Client: Which surface of the target does this nanobody cover? The target is FtsE, a cell division ATP-binding protein from Campylobacter.

Target sequence: MNSANVLNASNLTIAYNKEIVINNVNFSAYEGDFIFITGKSGSGKTTLLKSFFGEISDFDGNLHVLFKNMHNINNVELLKLRRKLGIIFQDYKLINELNVIENIALPLRIAGYKNEQIMNQVDILLKYIKLQHKAKKMPLELSGGEQQRIALARAIIHNPKIIICDEPTGNLDSHSADIIWQILNNGARNTFNSCIIVATHQIPKKIDFSYRHFQLESGELHEFA

Starting nanobody: QVQLVESGGALVQPGGSLRLSCAASGFTSGLPLMRWYRQAPGKEREWVAGIDEGIGMISYEDSVEGRFTISRDDARNTVYLQMNSLKPEDTAVYYCAAIQVLGLFKVQLYWGQGTQVTVSS

Here is the predicted structure of the unmutated complex.
Amino acid sequence: MNSANVLNASNLTIAYNKEIVINNVNFSAYEGDFIFITGKSGSGKTTLLKSFFGEISDFDGNLHVLFKNMHNINNVELLKLRRKLGIIFQDYKLINELNVIENIALPLRIAGYKNEQIMNQVDILLKYIKLQHKAKKMPLELSGGEQQRIALARAIIHNPKIIICDEPTGNLDSHSADIIWQILNNGARNTFNSCIIVATHQIPKKIDFSYRHFQLESGELHEFA
Amino acid sequence: QVQLVESGGALVQPGGSLRLSCAASGFTSGLPLMRWYRQAPGKEREWVAGIDEGIGMISYEDSVEGRFTISRDDARNTVYLQMNSLKPEDTAVYYCAAIQVLGLFKVQLYWGQGTQVTVSS
Repeated sequence: MNSANVLNASNLTIAYNKEIVINNVNFSAYEGDFIFITGKSGSGKTTLLKSFFGEISDFDGNLHVLFKNMHNINNVELLKLRRKLGIIFQDYKLINELNVIENIALPLRIAGYKNEQIMNQVDILLKYIKLQHKAKKMPLELSGGEQQRIALARAIIHNPKIIICDEPTGNLDSHSADIIWQILNNGARNTFNSCIIVATHQIPKKIDFSYRHFQLESGELHEFA
Repeated sequence: QVQLVESGGALVQPGGSLRLSCAASGFTSGLPLMRWYRQAPGKEREWVAGIDEGIGMISYEDSVEGRFTISRDDARNTVYLQMNSLKPEDTAVYYCAAIQVLGLFKVQLYWGQGTQVTVSS
């Protein structure tokens, strides 16, 4: 039953230092959706996404993520929720003290999987993203495009229900960005029926798959077409 | 209180061998992620070798692979670095580190005080 609607916001309002950043936002996302949320710098995109994975808990209105009420979620429930999420940042947020294998393995390590199970899945993903020859390199030995492919592999290895992306190609050239879009759509959305939510300045011109489009303007969210 | 104590640093001739030890104490649970780093004078600290028992992996920096061996003695809660075929370029303060995973984006890093290795003719 819960597999159809994965995220629902009603009159969501978020203020920072008494200034409203997100104003009466209504938003619903479903399994298999690919959603672009566009807007200018300072429009509130990052603030909105942070509410979806519980980094911002001081808000008005209603927000449910995977049927959890985000107003009253405790730390234990929040950790369980986050295990069903994938999160991708513009600046990769790889752990520089860990190599490629170790970064990709993190969701399964935290979930308590055995080392053979973890290494099986890491090997599959490294082949898929074509970085098996970089497996023992440290993040700072990699290009930005390579770092983002590693971050994406980390975000999908545990088959998340929702993948939340904050400017996932903002630091990438067009070729590297195209790879990221194909992995998100083919490697996660189509394979595991994951819901993909992307905050970005503008939708890439060469997208060849279906998507929903919202624009965030002065804290207000509007769906296009 | 978490403590890492390195020992075994010495002056050796080129081609010689040393074994460094890192004794760990003050941990409430096992430390599956252990590293050796080194810092030569005037240079940044660099990673040398790592052992990750949580995923069954041992790894080395390219310049030391084949010459250095990292190992662990769980009974003594100690990590070793066996260094063979030492070169003057290996001269550095060697540091033991432990990495505790706190979440997807956060680790806690613990350092020892360091032990000096000098390789000179």

Consultant: It covers a patch of helices and loops where hydrophobic side chains lie among charged ones. Every structure and binding outcome here is a computed prediction, with no measurement behind it. Each design builds on the best so far, the baseline.

Client: Does the nanobody bind better with Ile55Val, Ser59Asp, Gly103Lys and Lys106Asp?

Consultant: No, it is predicted to bind far worse. Of these positions, only Ile55 in CDR2 starts with substantial contact, against target Glu102, Ile118 and Met119. Valine shortens it while the other swaps alter charge, but no reliable pose emerges to show which matters.

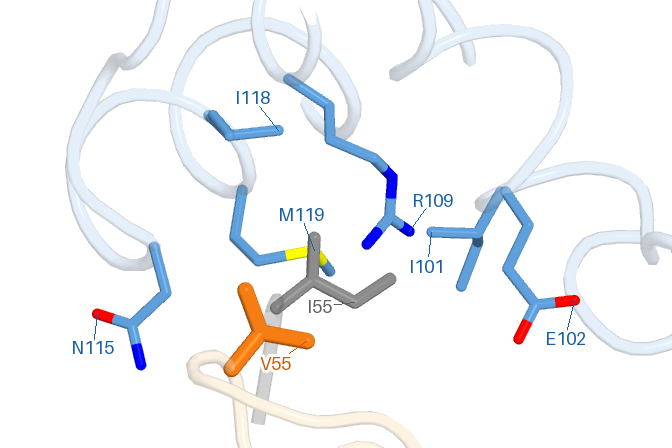
Ile55Val laid onto the earlier pose near target Glu102, Ile118 and Met119, with the old side chain gray, the new orange and the target blue. Here and below, any dashes link polar atoms that lie close in one sampled model; the text goes by what most predictions agree on, which may be fewer bonds.

Client: Is the design with Ile55Leu and Val101Ile stronger or weaker than the baseline?

Consultant: Stronger, by prediction, so it becomes the baseline. Leu55 keeps isoleucine's partners and adds target Ala105 and Arg109. In CDR3, Ile101 stays on target Leu106 and trades Ile110 for Arg109, while binder Ser59 settles against target Lys136. The hydrophobic fit probably improves, though neither swap can take sole credit.

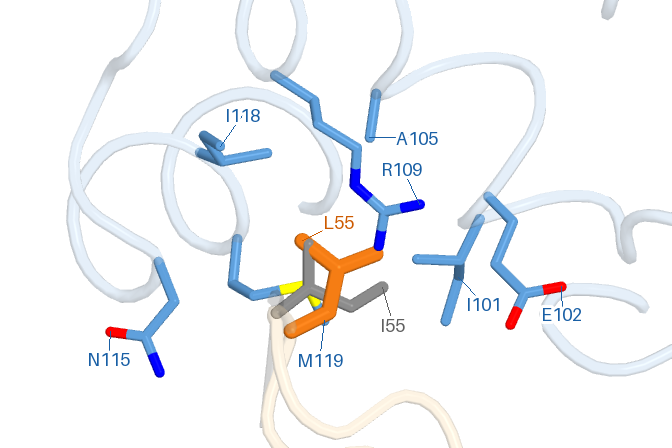
Ile55Leu among target Glu102, Ala105, Arg109, Ile118 and Met119.

Client: Is Gly54Lys predicted to be an improvement?

Consultant: Yes, and it carries forward. The CDR2 glycine only grazes target Arg109 and Asn115. Lysine lies against Arg109 and hydrogen-bonds to the backbone of target Tyr113. Its long chain and terminal amine apparently outweigh both the nearby positive charge and binder Leu55's lost contact with Arg109.

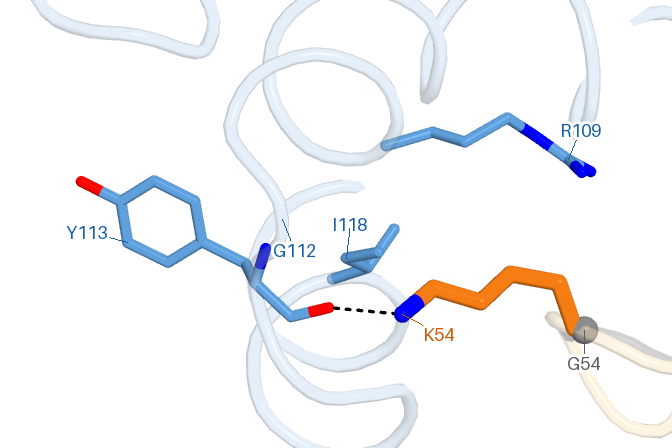
Gly54Lys beside target Arg109 and Tyr113.

Client: Does it bind better with Leu33Val?

Consultant: No, predicted binding is worse, so the baseline stands. Leu33 in CDR1 touches target Leu98 and Arg109, whereas the shorter valine reaches only Leu98. That loss may be the cost in this setting, even though binder Phe105 picks up target Lys93.

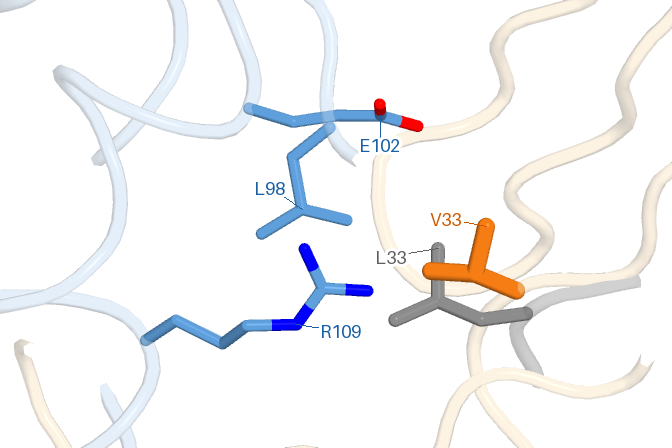
Leu33Val near target Leu98, Glu102 and Arg109.

Client: Stronger or weaker with Arg35Val, Gly56Phe, Val107Ile and Leu109Asp?

Consultant: Far weaker in the prediction, with no dependable pose. Valine cannot reproduce Arg35's salt bridge to target Glu102 or its hydrogen bond to the Glu97 backbone. Binder Asp109 also puts an acid where leucine rests on that same Glu97. Both are plausible causes, but the swaps cannot be separated.

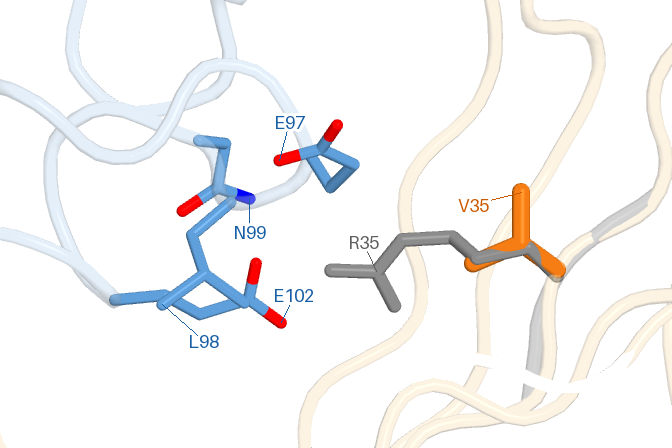
Arg35Val laid onto the earlier pose near target Glu97 and Glu102.

Client: Are Asp52Glu and Lys106Ser expected to improve on the baseline?

Consultant: No, they are a large step backward. Glu52 in CDR2 keeps the salt bridge to target Arg109, but both it and binder Leu55 lose contact with target Glu102. Binder Ile58 also loses its backbone hydrogen bond to target Lys136. Binder position 106 only brushes target Ile95 either way, so I suspect the longer acid displaces CDR2.

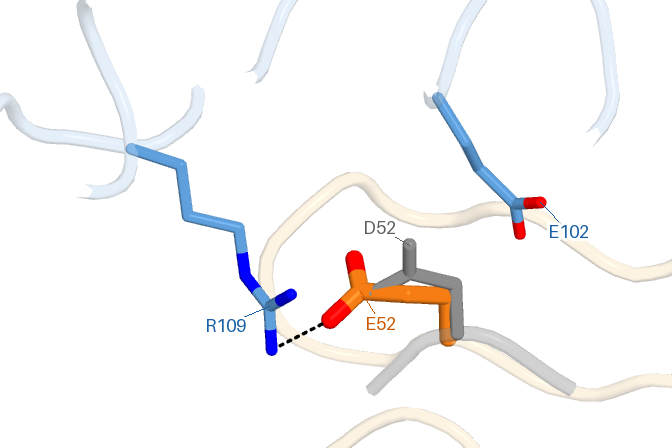
Asp52Glu with target Glu102 and Arg109.

Client: Does Ile101Met make it bind better?

Consultant: No, far worse as modelled. Methionine keeps isoleucine's contacts with target Leu106 and Arg109 and adds Leu98. Binder Leu55 regains target Arg109, but binder Leu33 loses Leu98. A longer, flexible chain may crowd its neighbours, though the contacts hardly explain so large a drop.

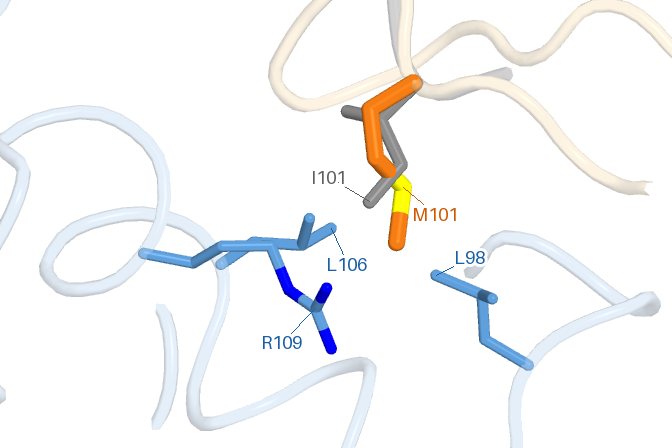
Ile101Met near target Leu98, Leu106 and Arg109.

Client: Is the design with Ser59Tyr, Gly103Met, Phe105Tyr and Leu109Phe stronger or weaker?

Consultant: It is predicted to be far weaker. Tyr59 keeps target Lys136, reaches Met138 and hydrogen-bonds to Glu102, while the other swapped positions keep much the same partners. Binder Leu33 again loses target Leu98. The added bulk may disturb the fit despite the new contacts.

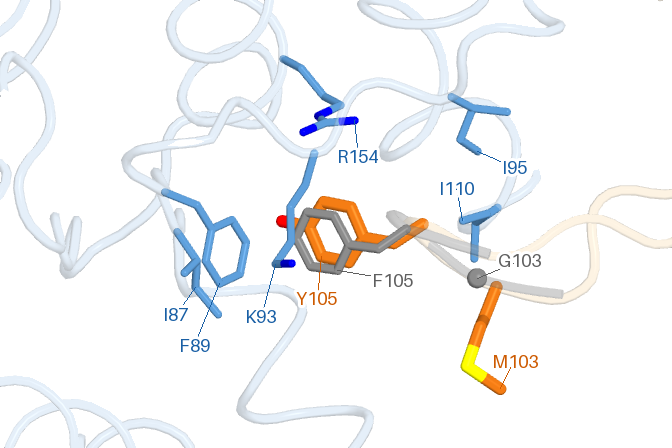
Phe105Tyr and Gly103Met with target Phe89, Ile95, Ile110 and Arg154.

Client: Would Arg35Asn, Asp52Lys, Ile99Tyr and Phe105Trp be an improvement?

Consultant: No, a large predicted setback, without a credible pose. The binder gives up its salt-bridge partners for target Glu102 and Arg109, and Lys52 could repel that arginine. Larger rings may also crowd target Glu97 and Leu98, where binder Ile99 sits, or target Phe89 and Arg154, where binder Phe105 sits.

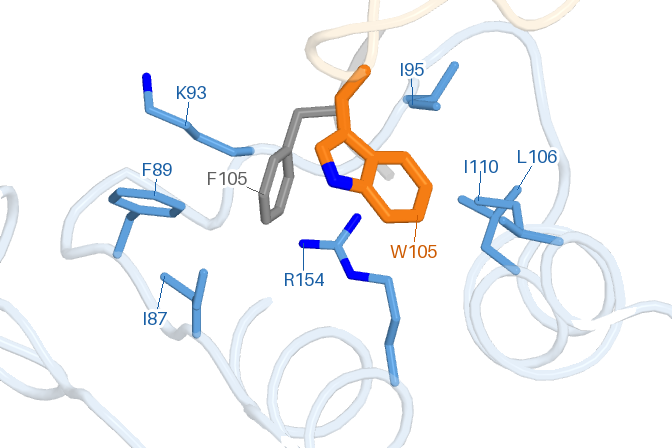
Phe105Trp laid onto the earlier pose near target Phe89 and Arg154.

Client: Is binding better with Asp52Gln, Gly56Ala, Phe105Asp and Leu109Gln?

Consultant: No, it is computed to be far worse, and the pose is again uncertain. Gln52 lacks the charge that pairs with target Arg109. Asp105 might attract target Arg154, but it has no ring to lay against that residue and Phe89. Either loss could contribute.

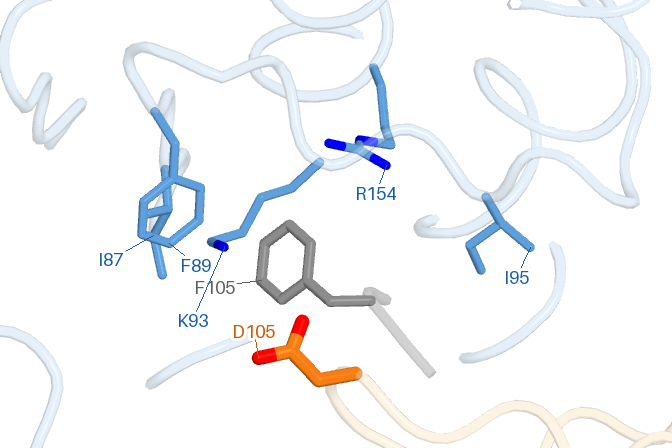
Phe105Asp laid onto the earlier pose near target Phe89 and Arg154.

Client: Stronger or weaker with Leu33Phe, Leu55Met, Ile101Val and Leu109Ile?

Consultant: Far weaker, by prediction. Phe33 gains target Glu102, but Met55 exchanges target Ile118 and Met119 for Asn115, and Val101 loses target Arg109. Binder Asp52 and Met57 come away from Glu102, and Lys54 loses its hydrogen bond to target Tyr113. This suggests that much of CDR2 is unseated.

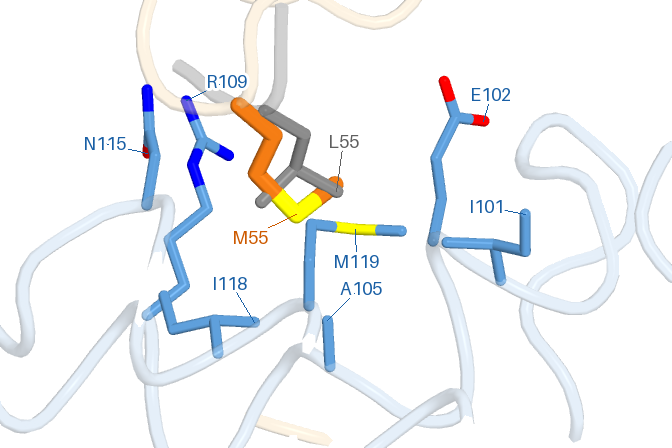
Leu55Met among target Glu102, Ala105, Asn115, Ile118 and Met119.

Client: Are Leu33Val, Gly56Asp, Phe105Tyr and Leu109Val predicted to improve on the baseline?

Consultant: Yes, and all four enter the baseline, although the contacts do not explain why. Val33 again loses target Arg109, and Asp56, like glycine, only skims target Asn115. Tyr105 keeps target Phe89 and Arg154, and Val109 keeps target Glu97. Contact with target Leu98 passes from binder Ile99 to Ile101. Since Leu33Val hurts alone, its companions presumably offset or remove that cost.

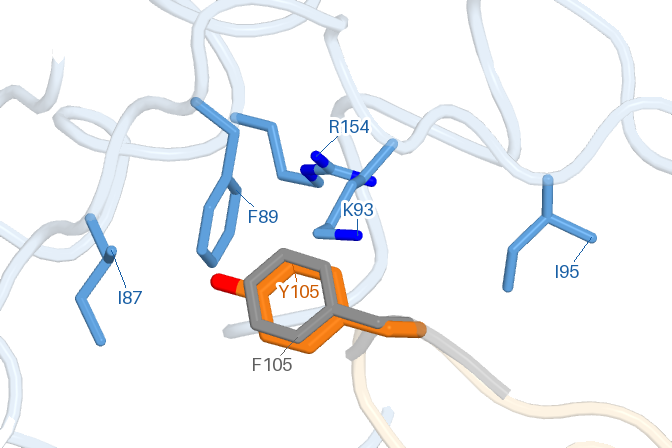
Phe105Tyr with target Ile87, Phe89 and Arg154.

Client: Does it bind better with Asp52Glu and Gly103Lys?

Consultant: No, far worse in the prediction, with no trustworthy pose. The acid facing target Arg109 is lengthened again, and lysine brings bulk and charge where glycine lightly touches hydrophobic target Ile95, Leu106 and Ile110. Both swaps appear in earlier setbacks, but neither is tried alone.

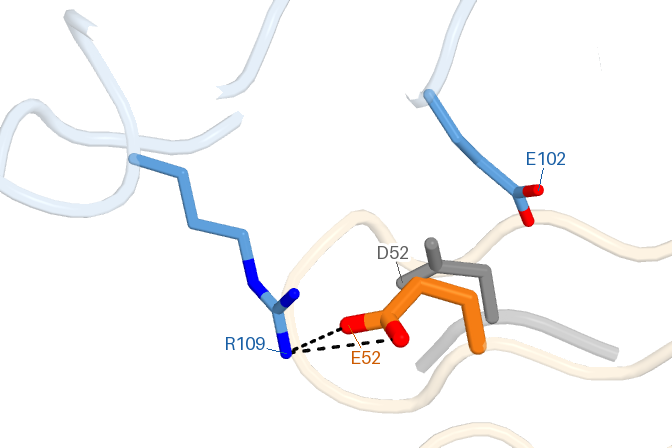
Asp52Glu laid onto the earlier pose near target Glu102 and Arg109.

Client: Is the Val107Trp design stronger or weaker?

Consultant: Weaker, as modelled, so valine stays. Both side chains rest on target Ile95, but contacts shift elsewhere. Binder Ile99 regains target Leu98, binder Ile101 moves from Leu98 to Ile110, and Tyr105 hydrogen-bonds to the backbone of target Ile87. Meanwhile, binder Leu55 loses target Ala105, and Ile58 its bond to target Lys136. The large ring may rearrange CDR3 at CDR2's expense.

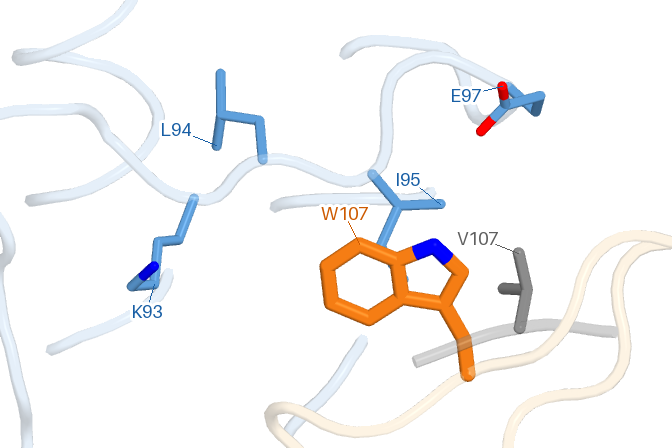
Val107Trp beside target Lys93, Ile95 and Glu97.

Client: Are Gly103Trp and Leu104Val expected to be an improvement?

Consultant: No, a step backward. Trp103 reaches target Arg82, and Val104 keeps leucine's partners, target Leu106, Pro107 and Ile110, while adding Arg154. Binder Ile101 gains target Ile110, and Tyr105 gains packing and a hydrogen bond with target Ile87. These gains leave the decline unexplained, though the loop may need glycine's flexibility or leucine's reach.

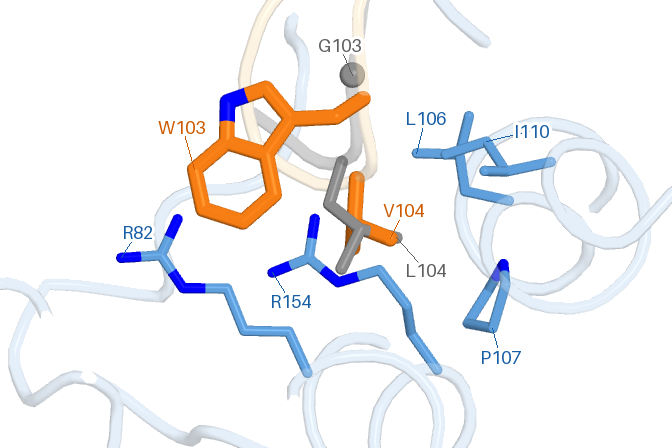
Leu104Val and Gly103Trp with target Arg82, Leu106, Pro107, Ile110 and Arg154.

Client: Which design is best overall?

Consultant: The one combining Leu33Val, Gly54Lys, Ile55Leu, Gly56Asp, Val101Ile, Phe105Tyr and Leu109Val. It is predicted to bind far better than the start, with a confidently modelled interface.

Final sequence: QVQLVESGGALVQPGGSLRLSCAASGFTSGLPVMRWYRQAPGKEREWVAGIDEKLDMISYEDSVEGRFTISRDDARNTVYLQMNSLKPEDTAVYYCAAIQILGLYKVQVYWGQGTQVTVSS

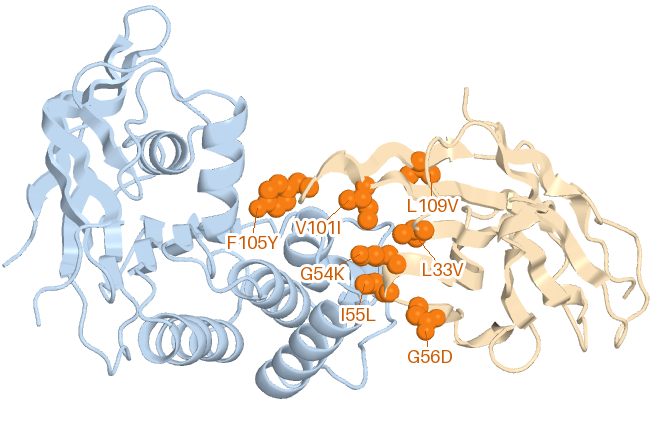
The whole final complex, with the target pale blue, the binder pale orange and side chains that differ from the start as orange spheres.

Client: What does this target want from a binder?

Consultant: The predictions favor matched charges, with binder Arg35 facing target Glu102, Asp52 facing Arg109, and the unvaried framework Asp62 facing Lys137. Binder Lys54, reaching the backbone of target Tyr113, is the one gain traced to a single swap.

Around these, they favor modest aliphatic side chains: binder Leu55 against target Ala105, Ile118 and Met119, binder Ile101 and Leu104 around target Leu106, and binder Val107 on target Ile95. Binder position 33 covers target Leu98, with leucine or valine depending on its companions, while phenylalanine or tyrosine at 105 meets target Phe89 and Arg154.

They disfavor methionine at binder position 101 and tryptophan at 107. Every design replacing binder Arg35, Asp52 or Gly103 also fares worse, though always alongside other swaps. Above all, they argue against adding bulk that wins new contacts while disturbing existing ones.